# An antibody interface on ribosomal protein uS8

The target is uS8, a protein of the small ribosomal subunit, from Chloroflexus aggregans. Its site centers on a helix bearing Asp116, His117, Glu118, Trp120 and Arg121. Around this lie loops carrying Arg92, Arg97 and Arg123, and a flank formed by Glu43 and Phe45.

Target sequence: MSVNDPIGDMLTRIRNACMARHTTVTMPASKMKIAIADILKREGFIRDYTVIDDGKPYKTISITLKYMPDRRPAITGLRRVSKPGLRVYTKRADIPRVRGGLGLSILSTPKGVLADHEAWRARVGGEVLCYVW

Starting antibody variable domains: VH: EVQLVESGGGVVQPGRSLRLSCAASGFTINRYYMHWVRQAPGKGPEWVAVIYRPVDYKHSADSVKGRFTISRDNSFNTLYLQMNSLGPEDTAVYYCARELRLRGIRRGYGDFGFWGQGTLVTVSS VL: QSVLTQPPSVSGAPGQRVTISCTGSSSNIGAGLGVHWYQQLPGRAPKLLIFDNNKRPSGVPDRFSGSKSGTSASLAITGLQTEDEAYYYCQSYDDSLDGEVFGGGTKVTVL

Backbone model:
Amino acid sequence: MSVNDPIGDMLTRIRNACMARHTTVTMPASKMKIAIADILKREGFIRDYTVIDDGKPYKTISITLKYMPDRRPAITGLRRVSKPGLRVYTKRADIPRVRGGLGLSILSTPKGVLADHEAWRARVGGEVLCYVW
Amino acid sequence: EVQLVESGGGVVQPGRSLRLSCAASGFTINRYYMHWVRQAPGKGPEWVAVIYRPVDYKHSADSVKGRFTISRDNSFNTLYLQMNSLGPEDTAVYYCARELRLRGIRRGYGDFGFWGQGTLVTVSS
Amino acid sequence: QSVLTQPPSVSGAPGQRVTISCTGSSSNIGAGLGVHWYQQLPGRAPKLLIFDNNKRPSGVPDRFSGSKSGTSASLAITGLQTEDEAYYYCQSYDDSLDGEVFGGGTKVTVL
Repeated sequence: MSVNDPIGDMLTRIRNACMARHTTVTMPASKMKIAIADILKREGFIRDYTVIDDGKPYKTISITLKYMPDRRPAITGLRRVSKPGLRVYTKRADIPRVRGGLGLSILSTPKGVLADHEAWRARVGGEVLCYVW
Repeated sequence: EVQLVESGGGVVQPGRSLRLSCAASGFTINRYYMHWVRQAPGKGPEWVAVIYRPVDYKHSADSVKGRFTISRDNSFNTLYLQMNSLGPEDTAVYYCARELRLRGIRRGYGDFGFWGQGTLVTVSS
Repeated sequence: QSVLTQPPSVSGAPGQRVTISCTGSSSNIGAGLGVHWYQQLPGRAPKLLIFDNNKRPSGVPDRFSGSKSGTSASLAITGLQTEDEAYYYCQSYDDSLDGEVFGGGTKVTVL
């Protein structure tokens, strides 16, 4: 797998794991992936995540996927927005509304990686990383 | 059932401090924007402060900035307001309030769907 | 002084329609943010009546409706009933104050 777009790879692995109804999905950890997973957890899209540090030179993030009682994934969709070679930025005033507010956008901002409503309240714009719904 | 119960109000002298509490049940306060709103006798409500714990967001009205501190204790599902340097202008019924919706940009900004019964703070000499 | 301006009182006979205006500015209502309305009975906490300009929470009768235009908002009560006698407050976020702002309130009197 190319690591040219680690966030795009993360989203693809999560999407594939949801389609296959897996309990967990794993990938190499990074600060950005951990920050995204933390947002997904606090917004109710995943059940949990764990960073595994077993003393190796790299760490692994393990995401426990969330399924509703009818067995559909809590994550209905994922879209990579800003990509290497075509970055997408937004001002605070223009932060996109995803699915009328039922989904969310995740931004990289000067105040950290934030969900859209968090960035708006913090009065920052930033790079639009992805949409989740 | 969502419930908010304020306590800690009373009569205090100018310059003194007071801490209000708001016990929440039926939901986890950590997942919501939580507010304090006060209402002086015969007047409209005045927003005081907001807290959103997941990203350690706090913000207060200019009228209380530097004197009042909003905080929470997740172990007891409780919201607090520490009020220092109280003056007569701070006399009011203090309510804790929860926004109606959990997430989404422009979700109504203080669409206070749930209120406690209020606790009276009287500042008099 | 309240940031949002409301008339101090309005009155109507049972069955009539009354409206309550809420006038703001470009930094609050005019910024495209939602306007909320509260009903407050004597000795009680405010109760959310209308949110996001024109939406009703569960349990609020459809004779209450809201609208927004420019820097102003309006609450309408149709089929006025004696239990509607209360204070009504509008509220919006103000971007320049970075906080929530309320109107001074309107007493509705049922004649």

All structures and binding effects here are computed, not measured, and may be mistaken. Numbering is sequential along each chain, and residues without a heavy-chain or light-chain label belong to the target. Each mutant is made from, and compared with, the template, the best design so far.

## The central helix and its flanks

The first mutant is heavy-chain Arg31Leu + Arg103Trp. Heavy-chain Arg31, in CDR-H1, grazes Arg42, Glu43 and Gly44, while heavy-chain Arg103, in CDR-H3, rests on Glu43 and Phe45 and hydrogen-bonds to the Glu43 backbone. Predicted binding is much weaker. No reliable pose emerges, possibly because two positive charges vanish from beside an acidic residue.

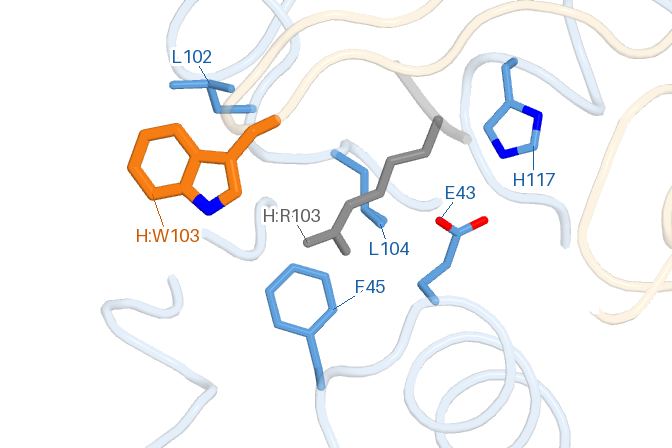
Heavy-chain Arg103Trp overlaid on the template's pose near Glu43 and Phe45, with the old side chain gray, the new one orange and target residues blue. In every panel, a dashed line is a polar contact in that particular model; the discussion ignores those that don't recur across predictions.

Heavy-chain Tyr52Phe + light-chain Leu33Tyr alters a CDR-H2 tyrosine that lies against His117 and hydrogen-bonds to Glu118, and a CDR-L1 leucine that touches Trp120. The mutant is far less likely to bind, by the model. Its placement is uncertain; the missing hydroxyl or the added bulk beside Trp120 could be responsible.

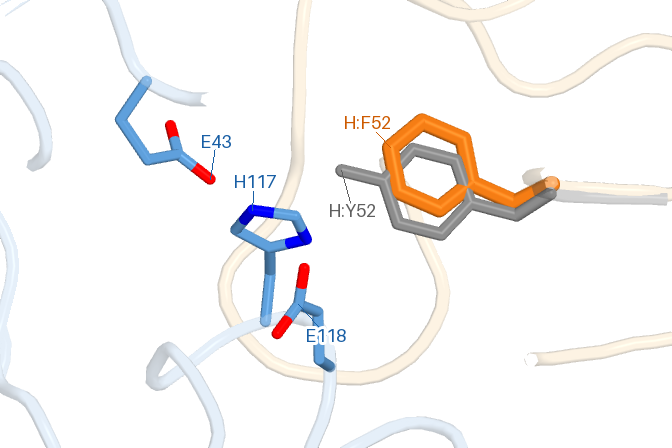
Heavy-chain Tyr52Phe overlaid on the template's pose beside His117 and Glu118.

Next comes heavy-chain Tyr33Trp + light-chain Tyr93Asn. The first tyrosine hydrogen-bonds to His117 and packs against it and Arg121; the second, in CDR-L3, meets Trp120 and hydrogen-bonds to Arg123. The pair is predicted to destabilize the complex severely. No dependable structure results, plausibly because neither replacement reproduces tyrosine's ring and hydroxyl.

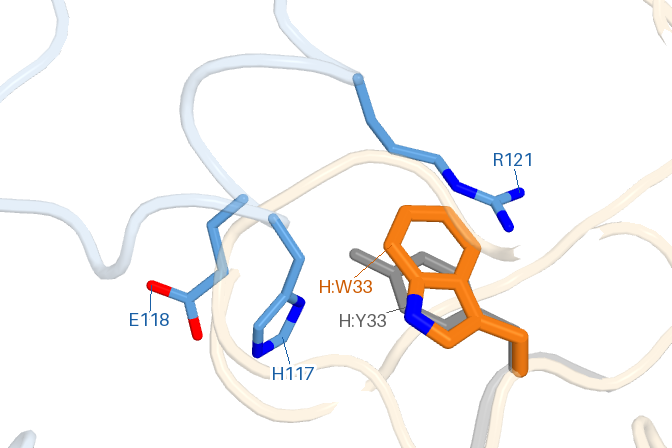
Heavy-chain Tyr33Trp overlaid on the template's pose near His117 and Arg121.

Heavy-chain Arg103Tyr + light-chain Asp95Asn changes the contact with Glu43 and Phe45, along with an aspartate that forms salt bridges to Arg92 and Arg123. Predicted binding is again much weaker. The pose is unresolved, but asparagine keeps aspartate's shape without its charge, so lost ion pairing is one candidate cause.

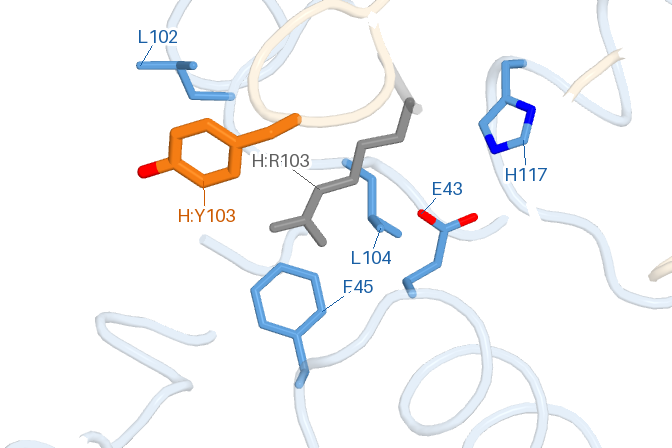
Heavy-chain Arg103Tyr overlaid on the template's pose near Glu43 and Phe45.

Heavy-chain Val55Lys + light-chain Asp95Leu replaces a valine resting on Glu118 and the same bridging aspartate. By the model, this mutant is much less likely to bind. It finds no convincing position, and any attraction between lysine and Glu118 seems insufficient to offset the other changes.

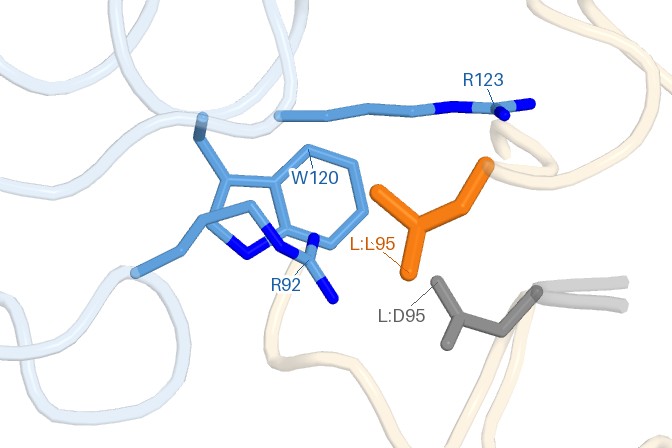
Light-chain Asp95Leu with Arg92, Trp120 and Arg123.

## Around Trp120 and Arg121

In heavy-chain Arg53Gly + light-chain Leu33Met, the arginine has no persistent target contact and the leucine lies on Trp120. Predicted binding is stronger, and this mutant becomes the template. Methionine still meets Trp120 and glycine makes no steady contact, so the contacts leave the gain unexplained. Methionine's flexibility or a relaxed CDR-H2 backbone might contribute.

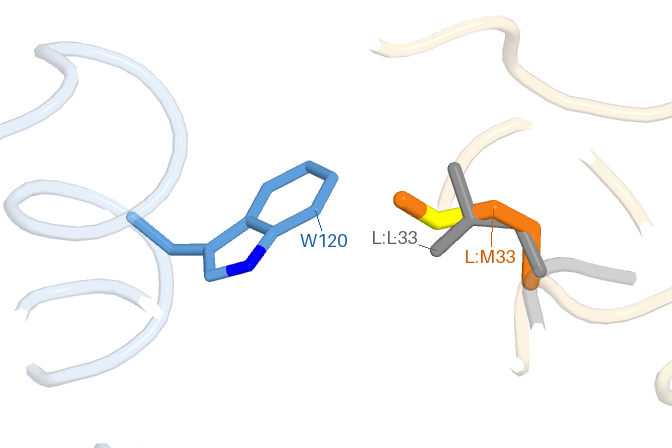
Light-chain Leu33Met beside Trp120.

Heavy-chain Ile105Arg + light-chain Met33Lys changes a CDR-H3 residue with no regular partner and the methionine on Trp120. The swaps are predicted to destabilize the complex. In a shifted pose, the arginine reaches Phe45 and the Ala74 backbone, but the lysine only brushes Trp120, and light-chain Asp95 loses its salt bridge and backbone hydrogen bond to Arg123. The new contacts apparently fail to repay those losses.

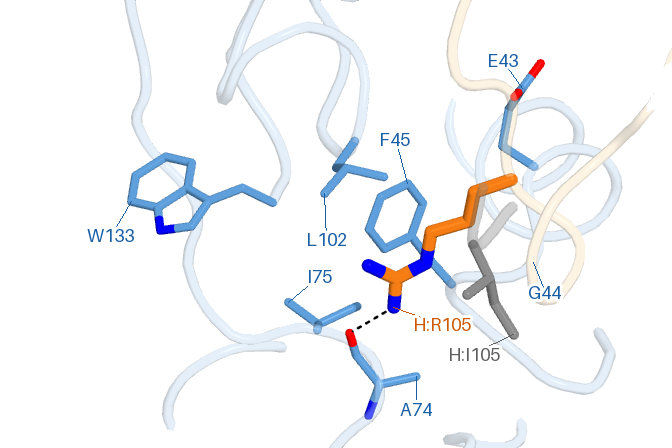
Heavy-chain Ile105Arg near Phe45 and Ala74, with the template overlaid on the new pose.

Heavy-chain Tyr52His + Tyr109Arg replaces the ring against His117 and Glu118, and a CDR-H3 tyrosine that rests on Arg121 in this template. The mutant is far less likely to bind, by the model. Without a trustworthy pose, neither the shorter histidine nor the added charge can be singled out.

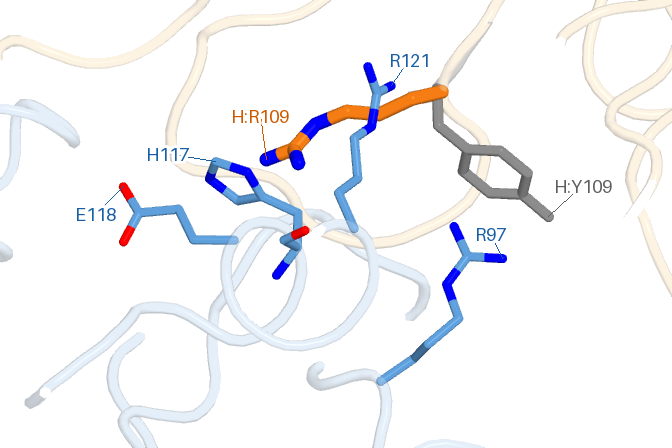
Heavy-chain Tyr109Arg overlaid on the template's pose near Arg97 and Arg121.

Heavy-chain Tyr109Asp + light-chain Tyr93Leu removes one ring from Arg121 and another from Trp120 and Arg123. Predicted binding is weaker. The pose moves, and the aspartate pairs with Arg97. Heavy-chain Arg103 gains a contact with Met68, and Arg121 bonds to light-chain Glu100 and the backbone of heavy-chain Gly108. The leucine still touches Trp120 but cannot hydrogen-bond to Arg123, a loss that may help outweigh these additions.

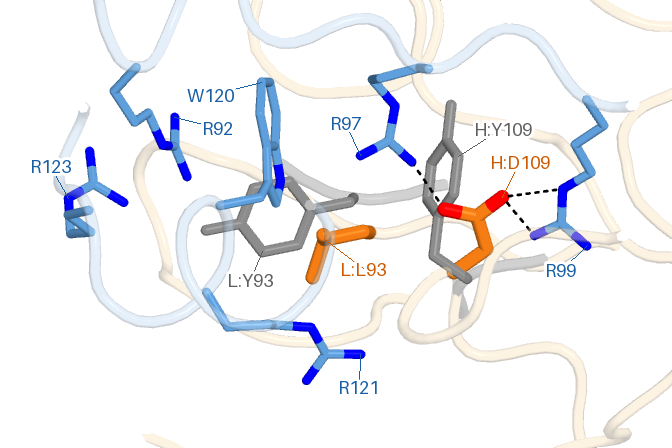
Heavy-chain Tyr109Asp + light-chain Tyr93Leu among Arg97, Trp120, Arg121 and Arg123.

Heavy-chain Ile105Met + Arg107Asn alters two CDR-H3 residues that lack lasting contacts. Predicted binding is essentially unchanged, and the template stays. Methionine settles against Arg97, Asp116 and His117, while asparagine skims Arg97, so added contact alone seems no guarantee of improvement.

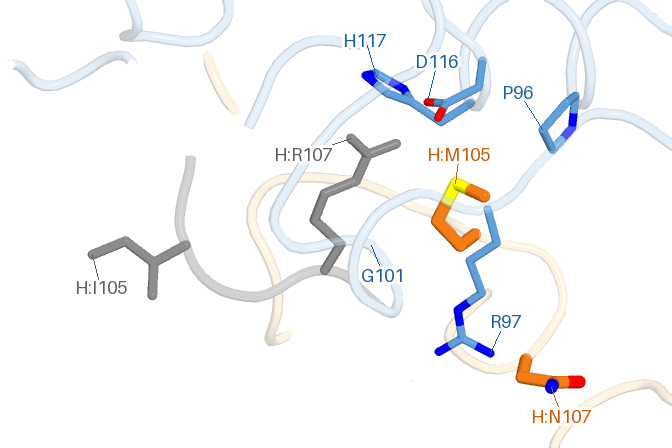
Heavy-chain Ile105Met + Arg107Asn near Arg97, Asp116 and His117, with the template overlaid on the new pose.

Heavy-chain Tyr109Arg + light-chain Met33Leu changes the residues lying on Arg121 and Trp120, respectively. This combination is predicted to destabilize the complex greatly. Leucine keeps the Trp120 contact, but the new arginine scarcely reaches Arg121, and heavy-chain Arg107 now sits close to Arg97. Repulsion in this particular arrangement may contribute.

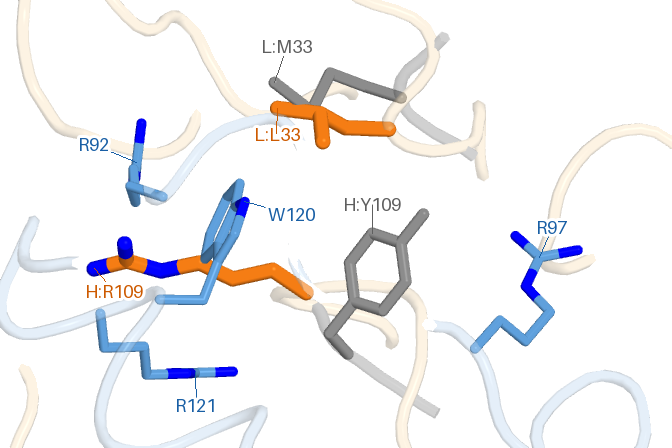
Heavy-chain Tyr109Arg + light-chain Met33Leu with Arg97, Trp120 and Arg121.

## The His117 to Arg123 face

Heavy-chain Tyr33His + light-chain Asp98Gln replaces the tyrosine spanning His117 and Arg121, and an aspartate salt-bridged to Arg123. Predicted binding is far weaker. The model offers no firm pose; histidine may fall short of tyrosine's reach, and glutamine cannot form a salt bridge.

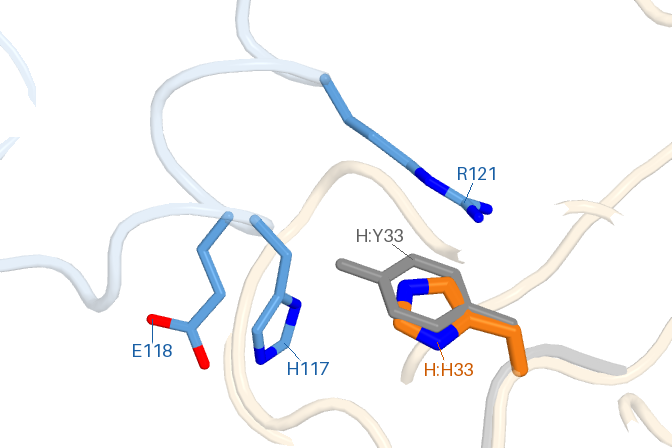
Heavy-chain Tyr33His overlaid on the template's pose near His117 and Arg121.

Heavy-chain Tyr57Asn + light-chain Tyr93Phe alters a CDR-H2 ring lying on Arg121 and the tyrosine linking Trp120 and Arg123. By the model, binding becomes much less likely. No clear pose remains. Aromatic rings suit arginine's flat, charged end, so losing that partner could matter, as could losing the hydroxyl that bonds to Arg123.

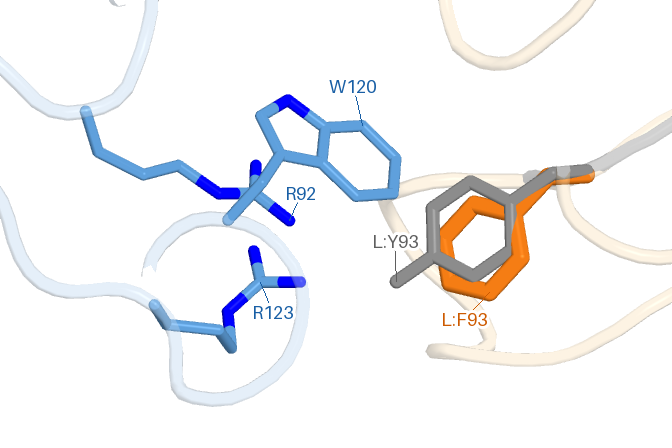
Light-chain Tyr93Phe overlaid on the template's pose beside Trp120 and Arg123.

## CDR-H3 and the facing surface

Heavy-chain Arg101Pro + Tyr109Arg changes an arginine with no steady partner and the tyrosine on Arg121. The pair is predicted to stabilize the complex and is carried forward. The contacts do not show why: proline has no regular partner, the new arginine only grazes Arg121, and heavy-chain Tyr52 loses its hydrogen bond to Glu118. Proline may stiffen the loop, and removing one arginine offsets adding another. Heavy-chain Tyr109Arg appears in two much poorer mutants, so its accompanying swap evidently matters.

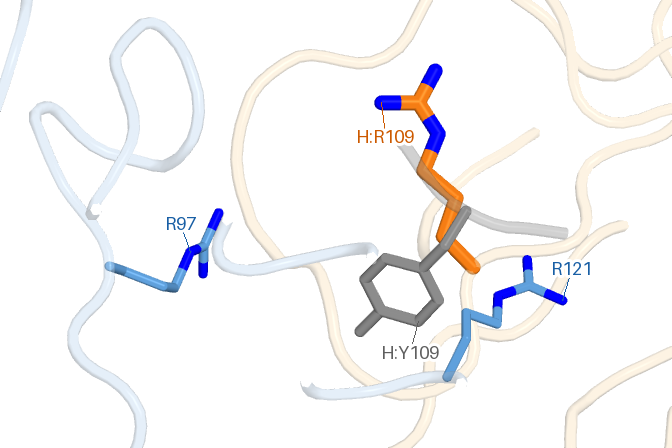
Heavy-chain Tyr109Arg near Arg97 and Arg121.

Heavy-chain Ile105His + Arg107Leu revisits two positions without stable contacts in the template. Predicted binding is stronger, and the mutant becomes the template. Leucine nestles among Ile95, Arg97, Asp116, His117 and Trp120. The histidine's backbone hydrogen-bonds to Arg97, and heavy-chain Gly104 pairs backbone to backbone with Gly101. Because the earlier methionine and asparagine pair also removes the arginine without benefit, the fit of these residues probably matters beyond charge removal.

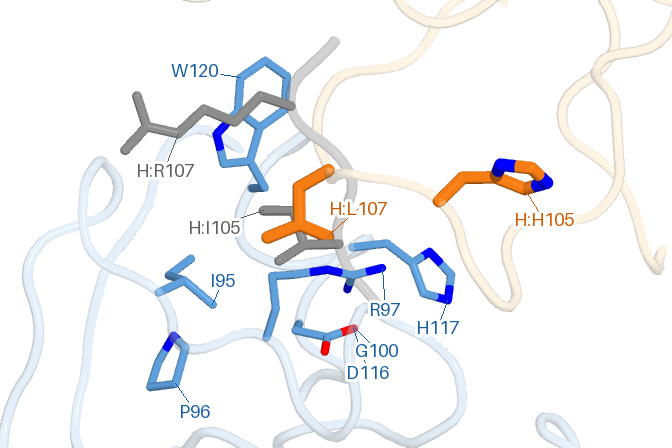
Heavy-chain Ile105His + Arg107Leu with Ile95, Arg97, Asp116, His117 and Trp120.

## The assembled interface

This last template is the best design overall, with a confidently modelled interface and far stronger predicted binding than the start. It carries heavy-chain Arg53Gly + Arg101Pro + Ile105His + Arg107Leu + Tyr109Arg and light-chain Leu33Met.

Final antibody: VH: EVQLVESGGGVVQPGRSLRLSCAASGFTINRYYMHWVRQAPGKGPEWVAVIYGPVDYKHSADSVKGRFTISRDNSFNTLYLQMNSLGPEDTAVYYCARELPLRGHRLGRGDFGFWGQGTLVTVSS VL: QSVLTQPPSVSGAPGQRVTISCTGSSSNIGAGMGVHWYQQLPGRAPKLLIFDNNKRPSGVPDRFSGSKSGTSASLAITGLQTEDEAYYYCQSYDDSLDGEVFGGGTKVTVL

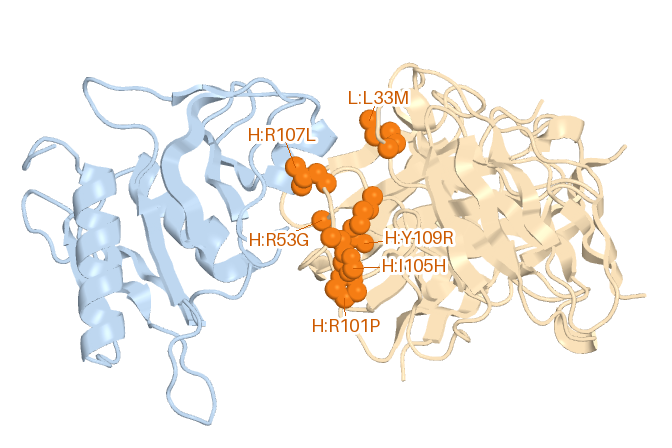
The final complex, with the target pale blue, the antibody pale orange and side chains that differ from the start as orange spheres.

The predictions favor aromatic cover for the central helix, with heavy-chain Tyr33, Tyr52 and Tyr57 against His117, Glu118 and Arg121, and light-chain Tyr93 linking Trp120 to Arg123. They favor acids opposite the target's arginines: heavy-chain Glu99 at Arg121, light-chain Asp95 at Arg92 and Arg123, and light-chain Asp98 at Arg123. Nonpolar side chains suit Trp120, notably light-chain Met33 and heavy-chain Leu107. The rest of CDR-H3 contributes backbone hydrogen bonds to Arg97, Gly101 and Arg121, with heavy-chain Arg103 resting on Phe45 and Leu102.

Since every swap comes paired, these preferences are inferences. The predictions argue against replacing those four tyrosines or heavy-chain Arg103, neutralizing the two light-chain aspartates, crowding Arg97 with positive charge, or gaining new contacts at the expense of the bonds to Arg123.